Client: The target is a universal stress protein from Halarsenatibacter silvermanii: MEKILLAYDGSETCDKAVGKVSELAQDLNASVTVITVVESATSAPSLQNGYSSQREEKAREMAEKCAERIGIENVNIIAKEGNPAHLICNEAEKGDFDLVVMGERGKSRIKRFLIGSTTEKVVRQSKKSVMVVK

The starting nanobody, numbered sequentially along its chain, is: QVQLVESGGGLVQAGGSLRLSCAASGFISSRAIMHWYRQAPGKEREWVAAIFLRNSNTHYADSVKGRFTISRDNAKNTVYLQMNSLKPEDTAVYYCNVYQIDSEDPADSYWGQGTQVTVSS

Modelled complex:
Amino acid sequence: MEKILLAYDGSETCDKAVGKVSELAQDLNASVTVITVVESATSAPSLQNGYSSQREEKAREMAEKCAERIGIENVNIIAKEGNPAHLICNEAEKGDFDLVVMGERGKSRIKRFLIGSTTEKVVRQSKKSVMVVK
Amino acid sequence: QVQLVESGGGLVQAGGSLRLSCAASGFISSRAIMHWYRQAPGKEREWVAAIFLRNSNTHYADSVKGRFTISRDNAKNTVYLQMNSLKPEDTAVYYCNVYQIDSEDPADSYWGQGTQVTVSS
């Protein structure tokens, strides 16, 4: 059974990736896991459960809403705070996923026609197949 | 320019049945996914069921599996939710949603206004 990891950040291009995953998962009879990573505050490691919990909970809510849109049973959720490209690549390996799906750009303001920095890093660094949806 | 209108809600005794309808007007892609969601007072909206228009495959939340059936009329832009063995916990506003995978619309999805279902014990 194919295993798909969808990296979701709520951006418009990432919303198009959701639709592609919905079709692929049904057509391949694949399992889907949605991963949402919110970036850490840079200056201090968050050892206080309250702060980390709040950011991670927001990521989880975002991933849960994404999972509902996919429209199949048993979509799994991973919500984390940290470096997006690192965590996406790590989860793809750890979970033995067959395909990572991402939007072309994230939430950052980026010149049109440029790939987002997280997406670029995942494409270059992942050992798994990566699909970038435009 | 898709409009969705839900109907068929109402008051029913526990153990009873209702059939909801969602009539769509405007263009609906043959690759669209139609969903039912519900929202009880003070709770977050939850997904209930989906039907993929391309192949009519259906999917259900665990809480309704075996009791609810989503279906479509191939001749109409209408999706149904047959709700059997209703429980007080099924009391909610039920919303129809269409997700148009190949739409150029930035929203990608459209919602109806909802229809109230109330299940009394």
């Amino acid at each position: 059974m194919e295993k798909i990891l969808l990296a979701y950040d709520g951006s418009e291009t990432c919303d198009k990736a959701v639709g592609k995953v919905s079709e692929l998962a049904q057509d391949l009879n694949a399992s889907v896991t949605v991963i949402t990573v919110v970036e850490s505050a840079t200056s201090a490691p968050s050892l206080q459960n309250g702060y980390s919990s709040q950011r991670e909970e927001k990521a989880r809510e975002m991933a849960e809403k994404c999972a509902e849109r996919i429209g199949i049973e048993n979509v799994n959720i991973i919500a984390k705070e940290g470096n997006p490209a690192h965590l996406i690549c790590n989860e793809a390996e750890k979970g033995d996923f067959d395909l990572v799906v991402m939007g072309e750009r994230g939430k950052s303001r980026i010149k049109r026609f440029l790939i987002g920095s997280t997406t670029e890093k995942v494409v270059r660094q992942s050992k798994k197949s990566v699909m970038v949806v435009k | 320019q898709v409009q969705l209108v839900e109907s068929g809600g109402g008051l029913v005794q526990a153990g009873g049945s209702l059939r909801l309808s969602c009539a769509a007007s405007g263009f609906i892609s043959s690759r669209a996914i139609m969903h039912w969601y519900r929202q009880a007072p003070g709770k977050e909206r939850e997904w209930v069921a989906a039907i993929f228009l391309r192949n009519s495959n259906t999917h259900y939340a665990d809480s309704v599996k075996g009791r609810f059936t989503i279906s479509r009329d191939n001749a109409k832009n209408t999706v149904y939710l047959q709700m059997n063995s209703l429980k007080p916990e099924d009391t909610a506003v039920y919303y129809c949603n269409v997700y148009q995978i190949d739409s150029e619309d930035p929203a990608d999805s459209y919602w109806g206004q909802g229809t109230q279902v109330t299940v009394s014990s």

Consultant: All structures and binding outcomes here are computed predictions, not measurements.

Client: If you try F52L, Y99S and I101L together in the binder, what do you anticipate?

Consultant: A large predicted decline. In the starting design, F52 in CDR2 rests against the target's S22, Q26 and I72. In CDR3, Y99 hydrogen-bonds to the target backbone at D15 and G19, while I101 covers target G19 and E23. The variant has no reliable placement. Losing aromatic surface may be responsible, but this round cannot separate the mutations.

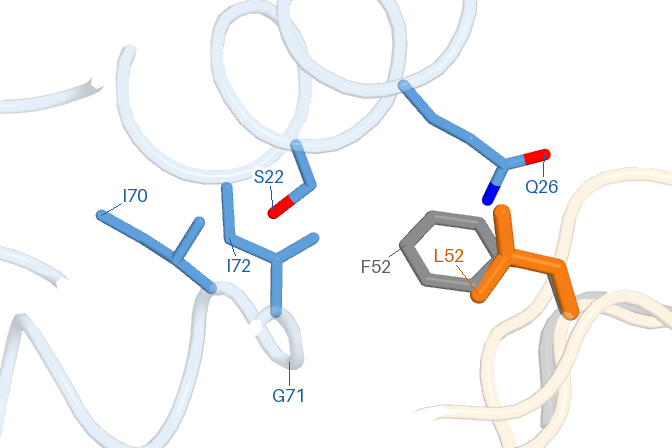
F52L is overlaid on the earlier pose near target S22, Q26 and I72, with the old side chain gray, the new one orange and target residues blue. Dashes in these pictures mark polar contacts in a single prediction; only those that persist from model to model count as bonds in the text.

Client: Is the binder worse after I33V than the parent, our best design so far?

Consultant: Yes, it is predicted to bind far worse. I33 in CDR1 only grazes the target's S22 and I70, yet with valine, one carbon smaller, no convincing complex forms. Such light contacts do not explain so large a loss.

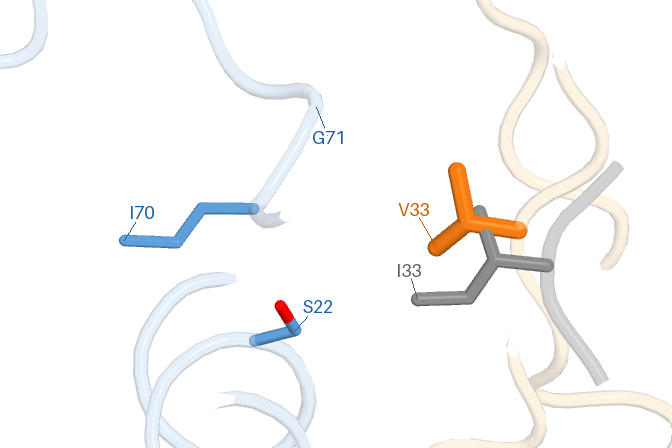
I33V is shown with target S22, I70 and G71.

Client: Is it true that Y99L leaves binding unaffected?

Consultant: No, predicted binding drops sharply. The tyrosine lies over target G19 and bonds to the backbone there and at D15; the leucine variant finds no dependable position. Glycine leaves a helix surface exposed, and a broad ring probably covers it better than a short, branched side chain.

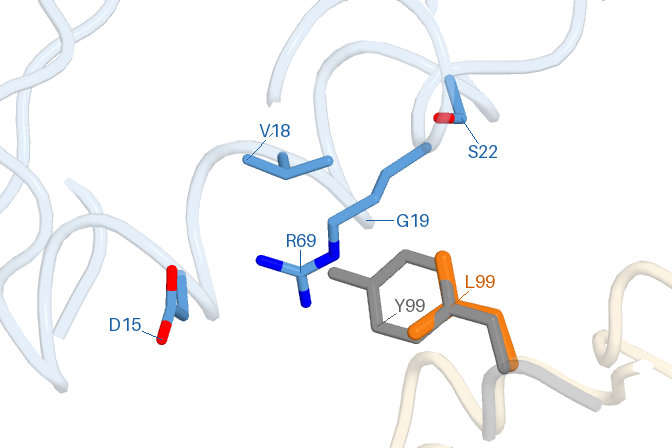
Y99L appears beside target D15, V18, G19 and R69.

Client: Verdict on T58S?

Consultant: Beneficial, by prediction, so this variant becomes the parent. Threonine and serine at this CDR2 position both just brush target E73. The mutation removes a methyl group and keeps the hydroxyl, but its contacts offer no clear reason for the gain.

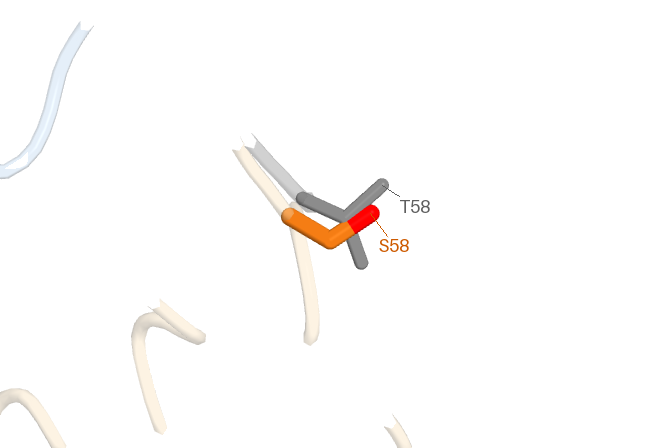
T58S is shown with no target residue close enough to draw.

Client: Up, down or flat: how does Y99E affect binding?

Consultant: Far down, in the prediction. In this parent, Y99 lies against target V18, G19 and R69 and retains its backbone hydrogen bonds. With glutamate, the binder has no credible placement. An acid might seem a partner for target R69, but it presumably cannot replace the ring's broad contact.

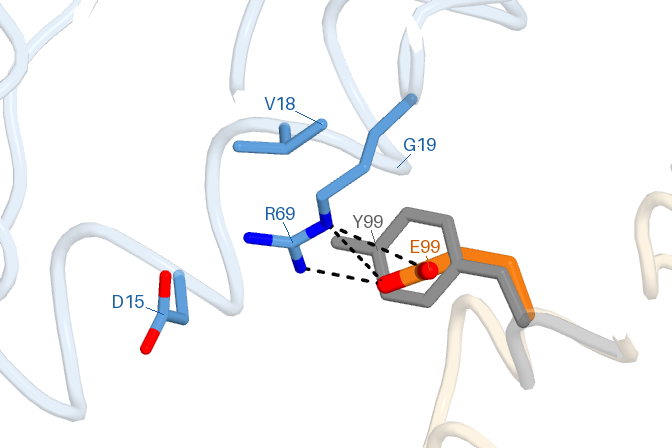
Y99E is drawn among target D15, V18, G19 and R69.

Client: What outcome do you anticipate from H35Q?

Consultant: A steep decline in modelled binding. H35 in CDR1 leans on target R69 and hydrogen-bonds to its backbone, whereas the variant yields no trustworthy complex. Glutamine can also form hydrogen bonds, so I infer that the compact ring's shape matters too.

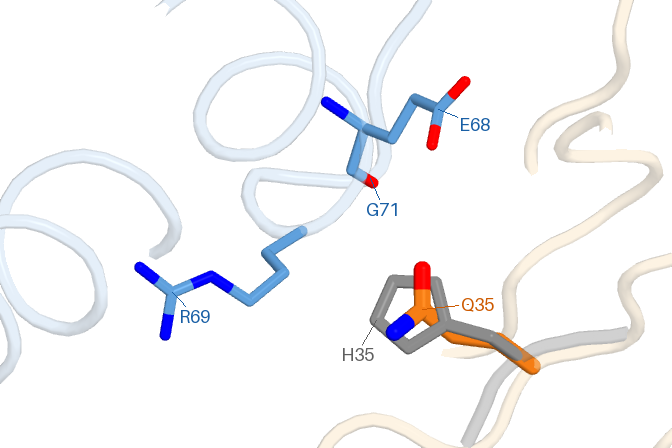
H35Q is superimposed on the earlier pose beside target E68, R69 and G71.

Client: Does I101W make a worse binder than the parent?

Consultant: No, it is predicted to bind better, and it is carried forward with T58S. Tryptophan sits against target G19 and E23, as isoleucine does, and its larger, flat face plausibly covers that stretch of helix more fully. The gain comes even though binder N55 loses its hydrogen bond to target Q26 and binder N57 stops resting against that residue.

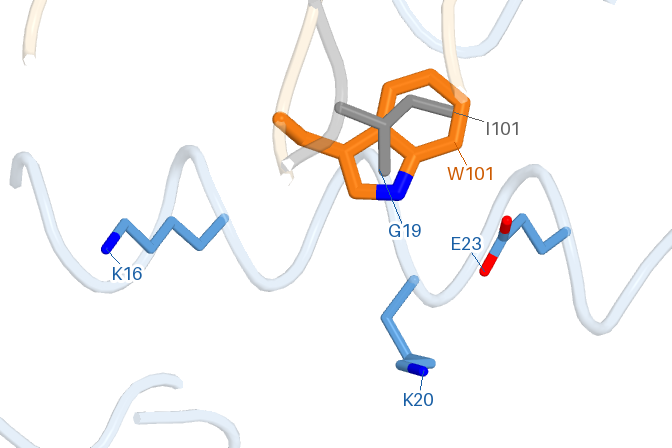
I101W is shown alongside target K16, G19, K20 and E23.

Client: Is it true that combining F52Y, Y99W and S109E leaves binding unaffected?

Consultant: No, predicted binding rises, and all three join the parent. Y52 keeps the ring's contacts with target S22, Q26 and I72, gives up G71, and adds a hydrogen bond to the I70 backbone. W99 still covers target V18, G19 and R69, though without tyrosine's bond to the D15 backbone. In CDR3, E109 forms a salt bridge with target R69, where serine has no lasting contact.

Elsewhere, binder I33 settles against target I70, and binder N55 and W101 gain hydrogen bonds to target Q26 and E23, respectively. The new polar pairings may help, but no single mutation can take the credit.

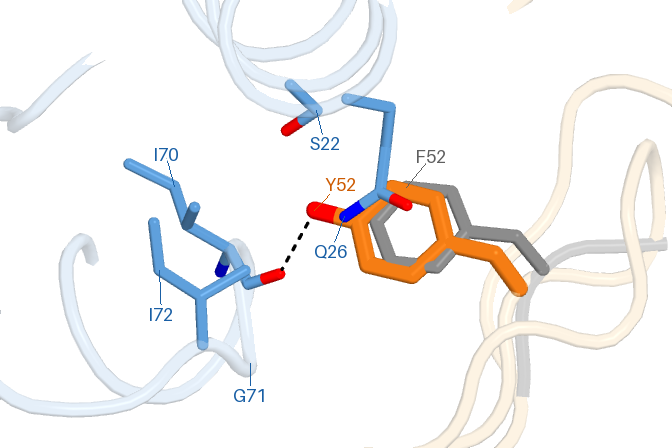
F52Y appears with target S22, Q26, I70 and I72.

Client: Verdict on R31P, A50L and W99F together?

Consultant: Strongly detrimental in the prediction. The parent's R31 forms a salt bridge with target E23, its A50 fits against target G71, and its W99 spans target V18, G19 and R69. The variant cannot be placed with confidence. Proline removes a charge and constrains CDR1, leucine may crowd a close approach, and phenylalanine offers a smaller ring. Any of these could contribute.

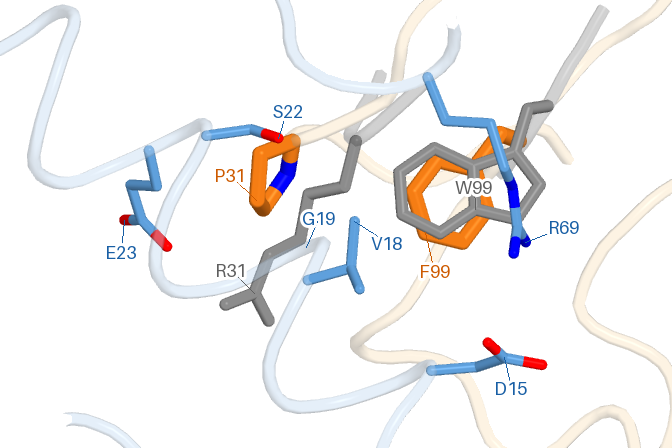
W99F and R31P are drawn with target V18, G19, E23 and R69.

Client: If you try I33S, S58I and W99L, what do you expect?

Consultant: A large decline in computed binding. S33 loses isoleucine's fit against target I70 and only skims S22 and Q26. Binder I58 loses the faint contact with target E73, and L99 scarcely reaches the residues that tryptophan covers.

Binder H35 also loses its backbone bonds, and Y37 leaves target E68. New contacts, from binder E44 to target K65 and binder Y52 to target D27, evidently do not compensate. Reduced nonpolar contact is a plausible cause, though the mutations' effects are entangled.

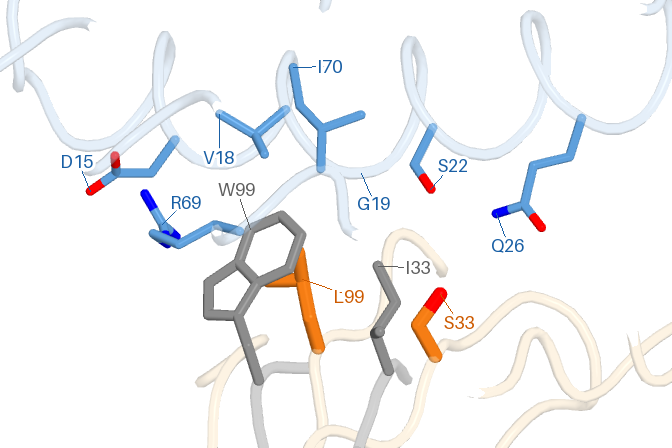
W99L and I33S are shown near target V18, G19, S22, R69 and I70.

Client: Is the binder worse than the parent after H35R?

Consultant: Yes, it is expected to bind much worse. Histidine bonds to the target backbone at E68 and R69 and nestles against R69; arginine keeps only the R69 backbone bond. Binder I33, Y37 and Y52 lose contact with target I70, E68 and S22, respectively, although binder R54 and N57 gain polar contacts. The longer side chain probably disturbs the surrounding fit.

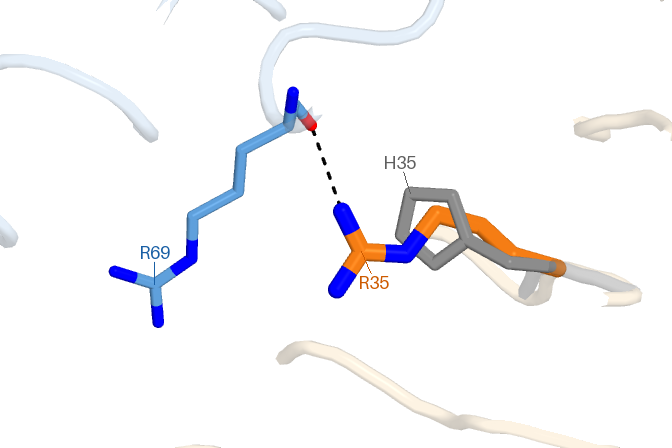
H35R is shown beside target R69, with the old binder overlaid on the new pose.

Client: Does Y52E leave binding unaffected?

Consultant: No, modelled binding falls a long way. Tyrosine lies across target S22, Q26 and I72 and bonds to the I70 backbone, while the glutamate variant has no well-defined binding arrangement. It likely suffers both from losing the ring and from bringing negative charge toward a helix bearing E23 and D27.

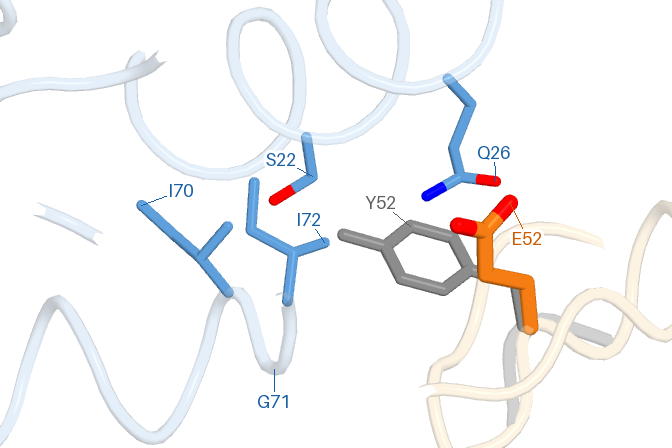
Y52E is laid over the earlier pose near target S22, Q26, I70 and I72.

Client: Verdict on R54G, W99L and E109S?

Consultant: Heavily detrimental, as predicted binding goes. G54 loses arginine's salt bridge to target D27, and S109 loses glutamate's to target R69. Of tryptophan's target contacts, L99 retains only G19. The binder shifts, and its I33, H35 and Y37 lose contacts as well. The result agrees with the earlier Y99L round, so it cannot tell us what either salt bridge is worth.

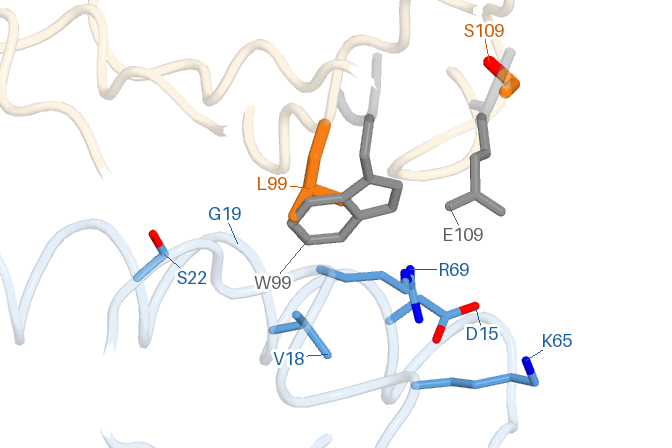
W99L and E109S appear with target V18, G19 and R69.

Client: Up, down or flat for Y52D?

Consultant: Down by a wide predicted margin. Aspartate touches and hydrogen-bonds to target Q26, but lacks tyrosine's contacts with S22, I70 and I72. Binder I33 also comes away from target I70, while binder R54 gains contact with target E23. As with glutamate, an acid seems a poor substitute for the ring.

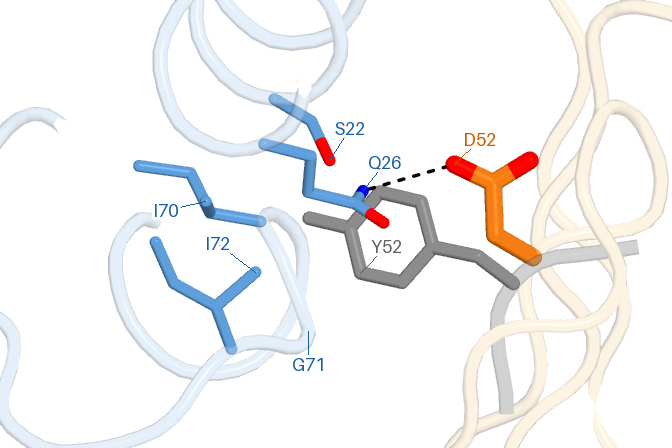
Y52D is drawn beside target S22, Q26, I70 and I72.

Client: What do you anticipate from Y52T?

Consultant: A predicted decline, though milder than with either acid. Threonine replaces tyrosine's contacts with just a hydrogen bond to target Q26. Binder I33 loses target I70 and binder W101 loses its bond to target E23, although W99 gains contact with target D15. A neutral side chain may avoid charge repulsion while still leaving the ring's space unfilled.

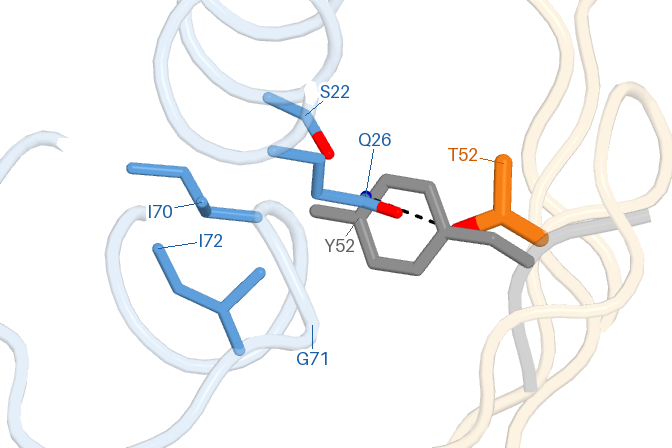
Y52T is shown near target S22, Q26, I70 and I72.

Client: Which design is best overall?

Consultant: The parent carrying F52Y, T58S, Y99W, I101W and S109E. It is predicted to bind far better than the start, with a confidently modelled interface: QVQLVESGGGLVQAGGSLRLSCAASGFISSRAIMHWYRQAPGKEREWVAAIYLRNSNSHYADSVKGRFTISRDNAKNTVYLQMNSLKPEDTAVYYCNVWQWDSEDPADEYWGQGTQVTVSS

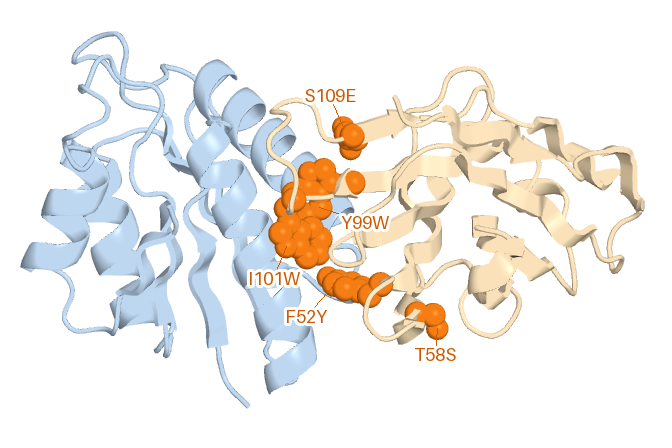
The final complex shows the target in pale blue and the binder in pale orange, with side chains that differ from the start as orange spheres.

Client: What does this target want from a binder?

Consultant: The predictions favor large aromatics at binder positions 99 and 101, covering the target helix around G19, and tyrosine at 52, reaching target S22, Q26, I72 and the I70 backbone. They favor keeping the binder's compact H35 against target R69 and its I33 against target I70. Serine is preferred to threonine at 58, for unclear reasons.

Around that core, the favored design pairs binder R31, R54, K65 and E109 with the oppositely charged target E23, D27, E73 and R69, respectively. Binder Y37, W47, A50 and H59 line the target stretch from E68 to E73. None of these supporting contacts is tested alone.

The predictions argue against small or acidic replacements at 52 and 99, glutamine or arginine at 35, and even a modest trimming of I33.